An antibody Fv against the ribonuclease P protein component

The starting design was an antibody Fv modelled across the C-terminal helix and tail of the ribonuclease P protein component from Rhodocyclales. The structures and binding effects that follow were computed, never measured, and could be mistaken. Numbering runs sequentially along each chain.

Target: MRRAGCAWESEARSGGGAPCRIQVASDQRFRRSCRLTRPADFTGVFALRRRLASAHFQLNYRPNCCRSARLGVVVPRKLAALAVHRNLLKRICRECFRSHRAGLPECDIVFRLSSRFGRPQRVEVRAEVERLLVRLCEIPAAGSR

Starting design: VH: QVQLVQSGAEVKKPGSSVKVSCKASGGTYSSLNISWVRQAPGQGLEWMGWISTDIDATNYAQKFQGRVIITADESSNTAYMELNSLKSEDTAVYYCAKWLAYRVLKGGKTVWTKTAIWGQGTMVTVSS VL: DIVLTQTPLSLPVSLGDQASISCRSSQSLLSSGGNTYLHWYLQKPGQSPKLLIYKVSNRASGVPDRFSGSGSGTDFTLKISRVEAEDLGVYFCSQTDYNGRQTFGAGTKLELK

A model of the two together, with the target as the first chain:
């Protein structure tokens, strides 16, 4: 069921739809793109089980009721023990998201590291993450309500 | 450069079936996201369904539910549309199509854009 | 099912003219997220359709600036600021719903007077 007209019809609002408030950029305080911050947002994305896989990441997604895509990043300590590596991976995901944001469907998107990098290289990580975003844009119905 | 190449024209009798192929080539794709659309002679476009191997899903237009089967073979990068119980009204050109997404430079900035590519079409004629 | 009604069905022009094609939907195409999945295609004689405009106003890759799309809700317009010979053909509007299902308008034939 849509919130502000965007929650999934057949699912409980907390379990199926991504509730959001549309924030219109009427001044500099409003943001059109948001990070996912609440645990319920992450749980809602993962529960839909819509995902794309690459060598080291999963991109999980769920249509949302915002005007733009939103991003969450999960880098488990088991797969990246050093904080410097976790921060690098998160930064690259966020950079790629920002550069593609205008072309992304209106989805909540969660990148999740799913296997260990050895020594993560910026160029390789960026290429892998960007390919996932391109694939998302090519799926039928990825951004539909 | 990605291209979609379809199988050749077919002539069929009423009551039979046809299976049209659509091979994606010229890219680095490992997955298929293909829609099927048909066009009867002198008529407009009619969506039939889609398949996505990325999410292992199909969706069919209500009109064709029960008669159309859309499948894909990732190893050959080929999608298929099979239409059963053919009638003369099924005489049409059948197209496959897919979206492509791009980053391009415009005025020194990267800009996100899209296009869609279509196969060349496959004429299927249903006559007695 | 969402019905798209195009007007006119035939649009005779001279080269260099401005052309305007209307697409009206039977119900609002505004999604809850503010996007509208209305697209425009051009089909030249003997060819497959080609995407011109996606999501109301975004030009597809390689489409010249003389093409522009506008509209909201139920009323949409494709404009060509200066018609060239390569622009002749049949224009279709299309919509995609929340399940990726599509419908198409009947088409508008842009042709020389």
């Amino acid at each position: 069921m849509r919130r502000a007209g965007c929650a999934w019809e057949s699912e409980a609002r907390s379990g199926g739809g991504a509730p959001c408030r549309i924030q219109v950029a009427s001044d500099q305080r409003f943001r059109r793109s948001c990070r996912l911050t609440r645990p319920a947002d992450f749980t809602g994305v993962f529960a839909l089980r819509r995902r794309l896989a690459s060598a080291h990441f999963q991109l999980n997604y769920r249509p949302n009721c915002c005007r733009s895509a939103r991003l969450g990043v999960v880098v488990p300590r088991k797969l990246a023990a050093l904080a410097v590596h976790r921060n690098l991976l998160k930064r690259i995901c966020r950079e790629c998201f920002r550069s593609h944001r205008a072309g992304l469907p209106e989805c909540d998107i969660v990148f999740r590291l799913s296997s260990r990098f050895g020594r993560p290289q910026r160029v390789e990580v960026r290429a892998e993450v960007e390919r996932l975003l391109v694939r998302l844009c090519e799926i039928p119905a990825a951004g539909s309500r | 450069q990605v291209q979609l190449v379809q199988s050749g024209a077919e002539v069929k009798k009423p009551g039979s079936s046809v299976k049209v192929s659509c091979k994606a080539s010229g890219g680095t794709y490992s997955s298929l996201n293909i829609s099927w659309v048909r066009q009867a002679p002198g008529q407009g476009l009619e969506w039939m369904g889609w398949i996505s191997t990325d999410i292992d899903a199909t969706n069919y237009a209500q009109k064709f539910q029960g008669r159309v089967i859309i499948t894909a073979d990732e190893s050959s990068n080929t999608a298929y549309m099979e239409l059963n119980s053919l009638k003369s009204e099924d005489t049409a050109v059948y197209y496959c199509a897919k979206w492509l997404a791009y980053r391009v430079l415009k005025g020194g900035k990267t800009v996100w854009t899209k296009t869609a590519i279509w196969g060349q079409g496959t004429m299927v004629t249903v006559s007695s | 099912d969402i019905v798209l009604t195009q007007t006119p069905l035939s649009l005779p022009v001279s080269l260099g003219d401005q052309a305007s094609i209307s697409c009206r939907s039977s119900q609002s195409l505004l999604s809850s997220g503010g996007n509208t999945y209305l697209h425009w295609y051009l089909q030249k004689p003997g060819q497959s359709p080609k995407l011109l405009i996606y999501k109301v106003s975004n030009r597809a890759s390689g489409v010249p600036d003389r093409f522009s799309g506008s509209g909201s809700g139920t009323d949409f317009t494709l404009k060509i600021s200066r018609v060239e010979a390569e622009d002749l053909g049949v224009y279709f509007c299309s919509q995609t719903d929340y399940n990726g299902r599509q419908t198409f308008g009947a088409g508008t034939k842009l042709e020389l007077k």

Heavy-chain Tyr29 and the backbone of Ala101 hydrogen-bonded to target Glu138, while heavy-chain Asn33 and Trp50 rested on target Pro140. Heavy-chain Asp54 and Arg103 formed salt bridges with target Arg135 and Glu130, respectively. The light chain reached target Glu106 and both ends of the target chain. Each variant was built on, and compared with, the best design so far, called the reference.

1. We began with light-chain Thr96→Asp, in CDR-L3, where the threonine had no steady target contact. The predicted effect on binding was strongly favorable, and this became the reference. Asp96 packed against target Pro140, and the pose shifted. Heavy-chain Asn33 let go of target Glu138, Ile139 and Pro140, while heavy-chain Trp99 settled onto Glu138 and Pro140 and heavy-chain Lys98 formed a salt bridge with Glu138. The gain probably came from this reseating more than from the aspartate's own contact.

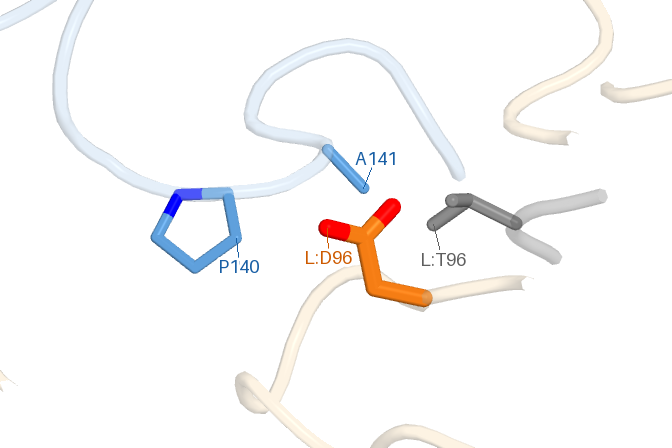
Light-chain Thr96→Asp near target Pro140 and Ala141, with the old side chain gray, the new one orange and target residues blue. Dashes in these pictures mark polar contacts in a single prediction; only those that persist from model to model count as bonds in the text.

2. Heavy-chain Leu100→Phe changed a CDR-H3 residue that only grazed target Glu138. Versus the reference, it was predicted to bind worse. The phenylalanine also just grazed Glu138, but the pose moved, heavy-chain Trp99 left Glu138 and Pro140, and heavy-chain Asn33 returned. The ring apparently disturbed the seating of its neighbor.

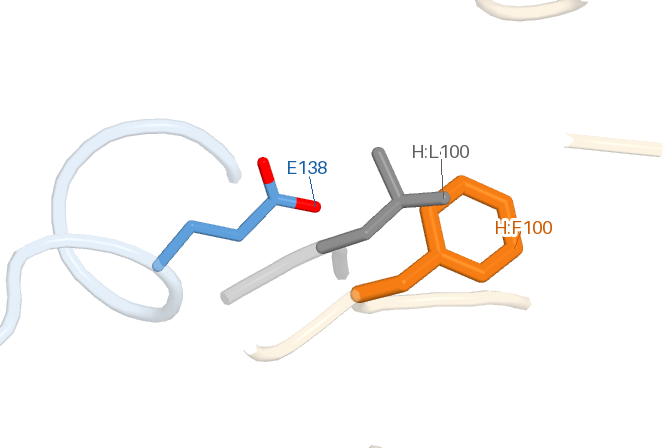
Heavy-chain Leu100→Phe beside target Glu138.

3. Next came heavy-chain Tyr29→Glu + light-chain Ser31→Lys + light-chain Tyr37→Phe. Tyr29 had lain on target Arg131 and Val134 and hydrogen-bonded to Glu138. Ser31 had touched target Ser144, and Tyr37 had hydrogen-bonded to target Glu106 and packed on Ala141 and Ser144. In this variant, predicted recognition of the target was much poorer. In a shifted pose, Glu29 merely brushed target Arg131 and Arg135, Lys31 found no steady partner, and Phe37 kept only Ser144. Losing the tyrosine's cover of the helix plausibly hurt, although no substitution was tested alone.

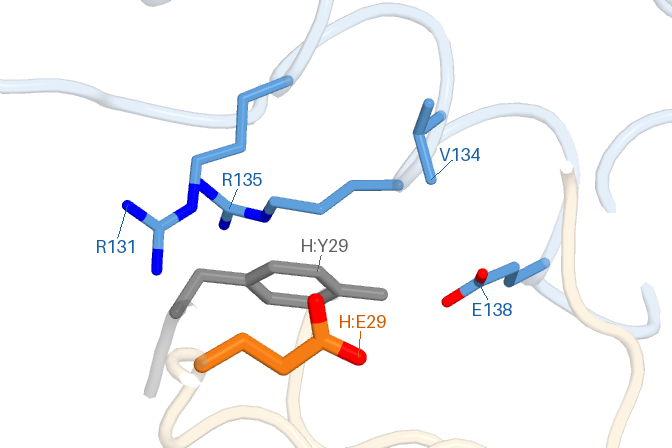
Heavy-chain Tyr29→Glu with target Arg131, Val134, Arg135 and Glu138.

4. We then had heavy-chain Ala101→Thr + light-chain Ser32→Tyr + light-chain Gly33→Leu. Ala101 had packed on target Val134 and Glu138, with its backbone bonded to Glu138; the other two had skimmed the target loop around Asn64 and Cys65. When this variant was modelled, the complex was destabilized. Thr101 kept the backbone bond and touched target Val134 and Cys137, Leu33 met target Asn64, and Tyr32 held nothing steadily. Heavy-chain Trp99 again lost target Pro140. Added bulk may have unsettled the fit, but the blame could not be assigned.

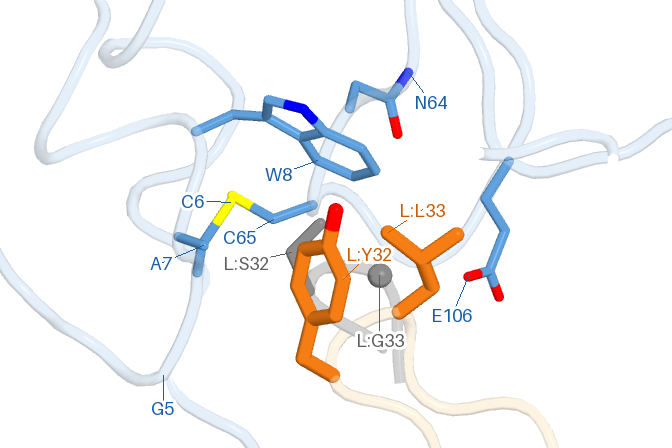
Light-chain Ser32→Tyr + Gly33→Leu near target Cys6, Asn64, Cys65 and Glu106.

5. This variant combined heavy-chain Thr28→Tyr + heavy-chain Arg103→Lys + light-chain Tyr37→Asn. Thr28 had brushed target Arg131, Arg103 had paired with target Glu130, and Tyr37 had reached target Glu106, Ala141 and Ser144. Predicted binding was enhanced, and all three were carried forward. Tyr28 made no steady contact, and Lys103 preserved the salt bridge. Asn37 stayed on Ala141 and traded the Glu106 hydrogen bond for one to Ser144. A short amide may suit the target's tail, though the improvement belonged to the set.

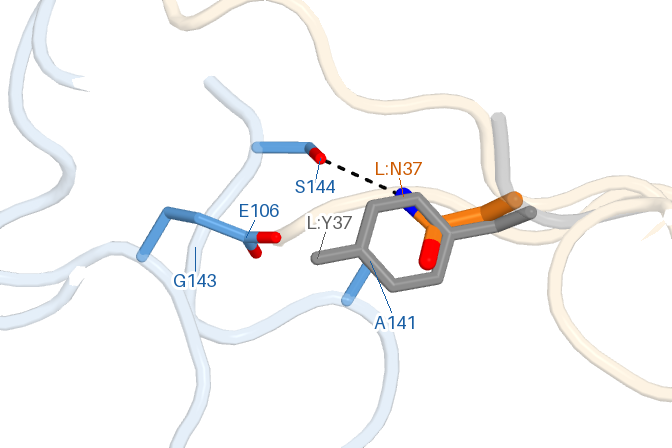
Light-chain Tyr37→Asn among target Glu106, Ala141, Gly143 and Ser144.

6. Heavy-chain Ile55→Tyr altered a CDR-H2 residue that rested on target Arg50. Against the reference, it was predicted to make a poorer binder. The tyrosine left Arg50, hydrogen-bonded to target Tyr61 and packed on Ile139. Those contacts looked reasonable and did not explain the loss.

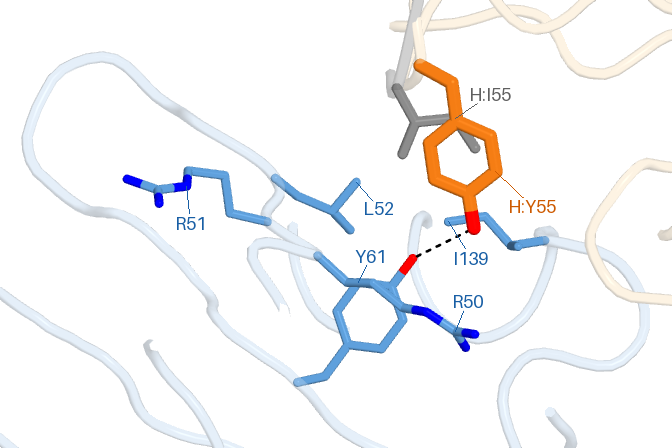
Heavy-chain Ile55→Tyr near target Arg50, Leu52, Tyr61 and Ile139.

7. In light-chain Ser31→Gly + Tyr98→Leu, the serine had touched target Ser144. The tyrosine had spread over target Arg50, Tyr61, Pro63, Ala142, Ser144 and Arg145, with a backbone hydrogen bond to Arg50. The computed effect on binding was strongly unfavorable. Gly31 lost its contact, and Leu98 only glanced off Arg50 and the tail. Leucine probably could not replace a broad ring spanning strand and tail, although the glycine may have contributed.

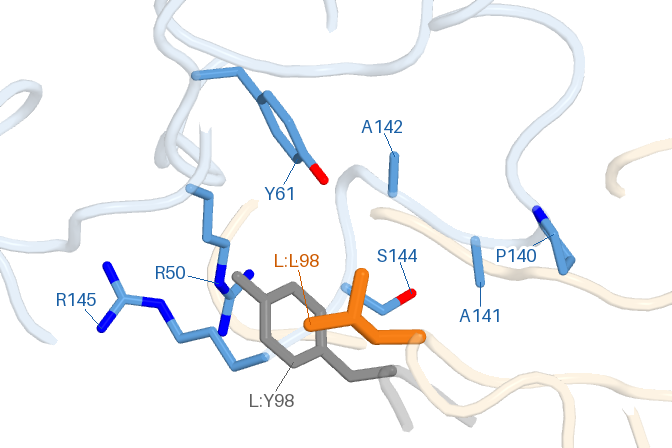
Light-chain Tyr98→Leu with target Arg50, Tyr61 and tail residues including Ala142 and Ser144.

8. Heavy-chain Ala101→Ser added a hydroxyl where alanine packed on target Glu138 and bonded to it through the backbone. This variant was expected to bind worse than the reference. Serine kept the backbone bond but packed on target Val134 instead, and the pose shifted, pulling heavy-chain Trp99 off target Pro140. A short polar side chain with no hydrogen-bond partner may fit poorly against this part of the helix.

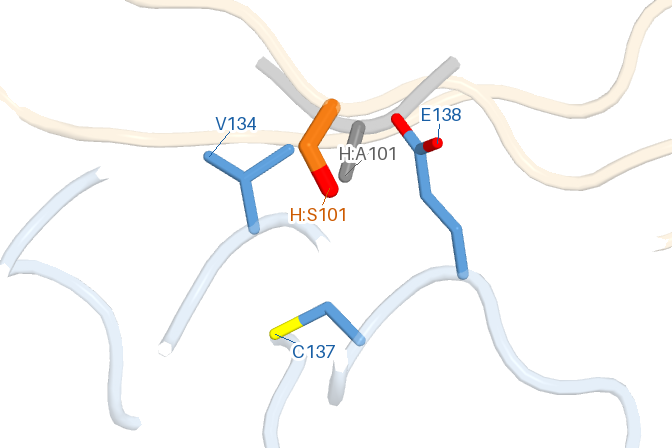
Heavy-chain Ala101→Ser beside target Val134, Cys137 and Glu138.

9. Heavy-chain Asp54→Pro + light-chain Gly33→Arg replaced an aspartate that touched target Leu52 and paired with Arg135, and a glycine that skimmed target Asn64, Cys65 and Arg67. Predicted recognition was far poorer. The variant could not be placed on the target with confidence, so its contacts were unknown. Proline cannot form the salt bridge, and arginine may have crowded the target loop; either could have been responsible.

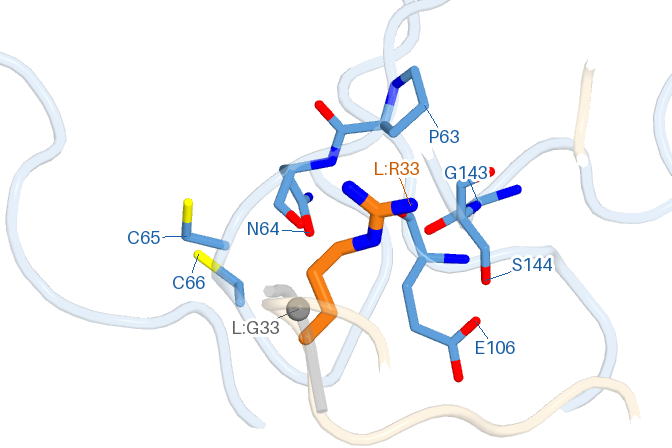
Light-chain Gly33→Arg, laid onto the reference pose, near target Asn64, Cys65, Cys66 and Glu106.

10. Heavy-chain Ser30→Gly removed a CDR-H1 side chain in faint contact with target Arg135. In the model, the stability of the complex was essentially unaffected, and the reference stayed. Glycine made no steady contact, suggesting that the serine had contributed little.

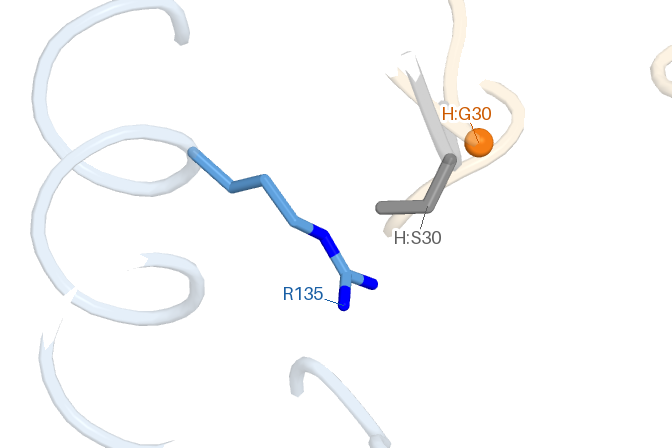
Heavy-chain Ser30→Gly near target Arg135.

11. Heavy-chain Ile55→Leu + Ala101→Tyr revisited the residues lying on target Arg50 and Glu138, respectively. Predicted binding improved, and the pair entered the reference. The pose shifted, and Leu55 packed on target Ile139. Tyr101 kept the backbone bond to Glu138, covered target His100, Val134, Cys137 and Glu138, and hydrogen-bonded to His100, a bond heavy-chain Trp112 gave up. Unlike serine or threonine, tyrosine had the reach to place its hydroxyl on a partner. That may explain the gain, but the leucine's share was never separated out.

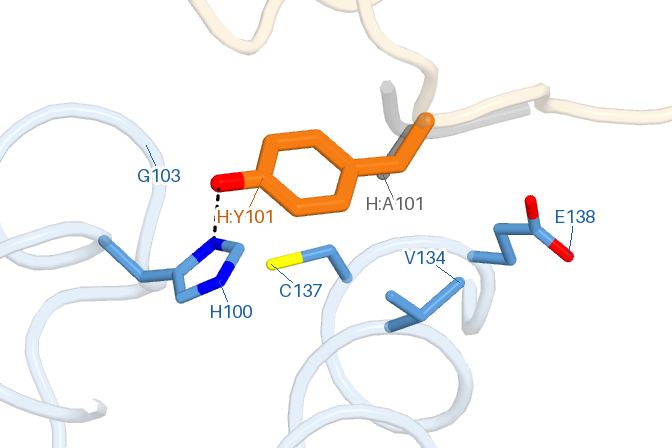
Heavy-chain Ala101→Tyr with target His100, Val134, Cys137 and Glu138.

12. Light-chain Asn35→Thr changed a CDR-L1 residue that packed on target Glu106 and hydrogen-bonded to both it and the backbone of Gly143. It was predicted to leave binding about the same and was not adopted. Threonine retained only the packing, so those hydrogen bonds apparently added little, perhaps because water could replace them.

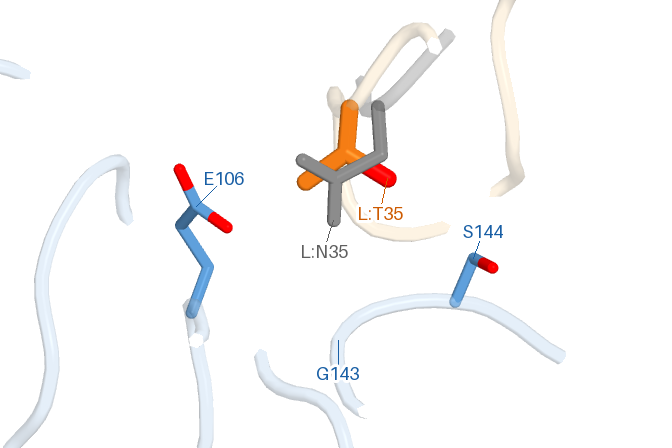
Light-chain Asn35→Thr near target Glu106, Gly143 and Ser144.

13. Light-chain Asp97→Tyr replaced a CDR-L3 residue that lightly touched target Pro140 and Ala141. The predicted effect was sharply unfavorable. Tyr97 packed on target Arg145 and made a backbone-to-backbone hydrogen bond with it. But the pose shifted, heavy-chain Trp99 lost target Pro140, and light-chain Ser31 and Asn37 lost target Ser144 and Ala141, respectively. Catching the tail's tip seemed to cost the grip on the rest of it.

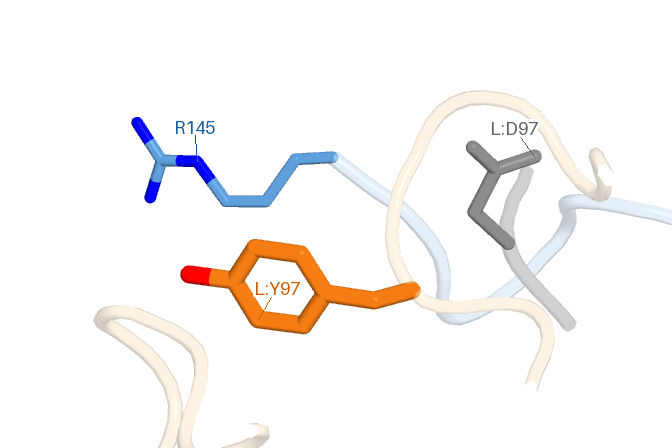
Light-chain Asp97→Tyr near target Arg145, with the old binder laid onto the new pose.

14. Light-chain Gly33→Phe put a ring where glycine had skirted target Asn64, Cys65 and Cys66. Versus the reference, it was predicted to bind much worse. The ring made only faint contacts, and the pose shifted. Heavy-chain Leu55 and light-chain Tyr98 gained some packing, but light-chain Asn35 and Asn37 lost their hydrogen bonds to the tail. Together with the leucine and arginine variants, this suggested that the loop needed glycine's small size or flexibility.

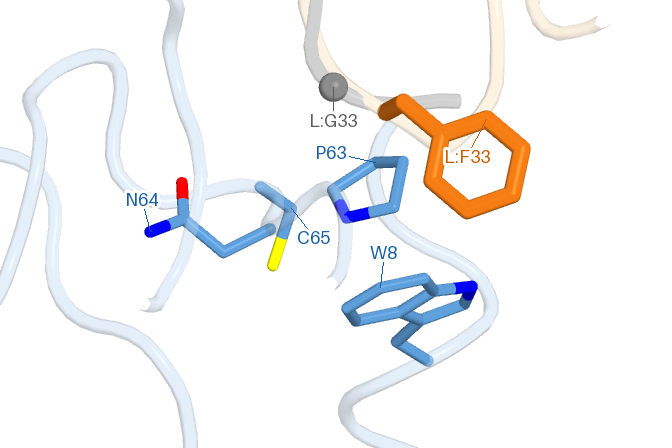
Light-chain Gly33→Phe near target Trp8, Pro63, Asn64 and Cys65.

The best design overall was variant 11, with a confidently modelled interface and far better predicted binding than the start. It carried heavy-chain Thr28→Tyr + Ile55→Leu + Ala101→Tyr + Arg103→Lys and light-chain Tyr37→Asn + Thr96→Asp.

Final design: VH: QVQLVQSGAEVKKPGSSVKVSCKASGGYYSSLNISWVRQAPGQGLEWMGWISTDLDATNYAQKFQGRVIITADESSNTAYMELNSLKSEDTAVYYCAKWLYYKVLKGGKTVWTKTAIWGQGTMVTVSS VL: DIVLTQTPLSLPVSLGDQASISCRSSQSLLSSGGNTNLHWYLQKPGQSPKLLIYKVSNRASGVPDRFSGSGSGTDFTLKISRVEAEDLGVYFCSQDDYNGRQTFGAGTKLELK

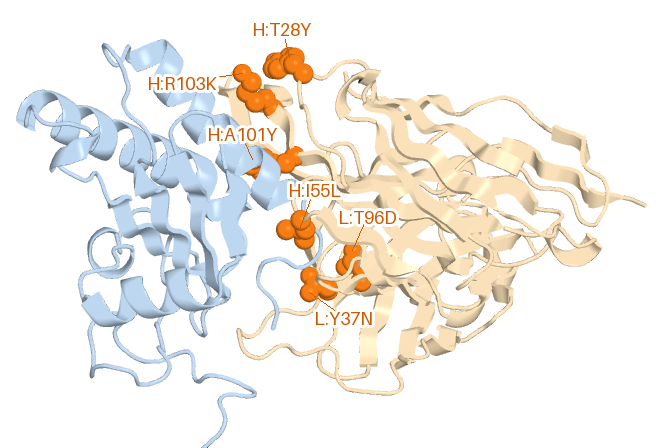
The whole final complex, with the target pale blue, the binder pale orange and side chains that differ from the start as orange spheres.

What did this target want? The predictions favored aromatic cover for its helix and the start of its tail: heavy-chain Tyr29 on target Arg131 and Val134, Tyr101 and Trp112 around target His100 and Val134, and Trp50 and Trp99 on target Pro140. They favored opposite charges alongside, with heavy-chain Lys98 at target Glu138 and Asp54 at target Arg135, and an aliphatic residue at heavy-chain 55. In the light chain they favored Asp96, the clearest single gain, a broad ring at 98, and small polar residues at 31 and 37 along the tail, though the evidence for those three positions came from combined substitutions.

Heavy-chain 30 and light-chain 35 tolerated the changes tried. The predictions disfavored bulk at light-chain 33, aromatic rings at light-chain 97 and heavy-chain 55 and 100, and serine at heavy-chain 101. Above all, they favored keeping heavy-chain Trp99 seated on target Pro140: every variant that broke that contact was predicted to bind worse, whatever it gained elsewhere.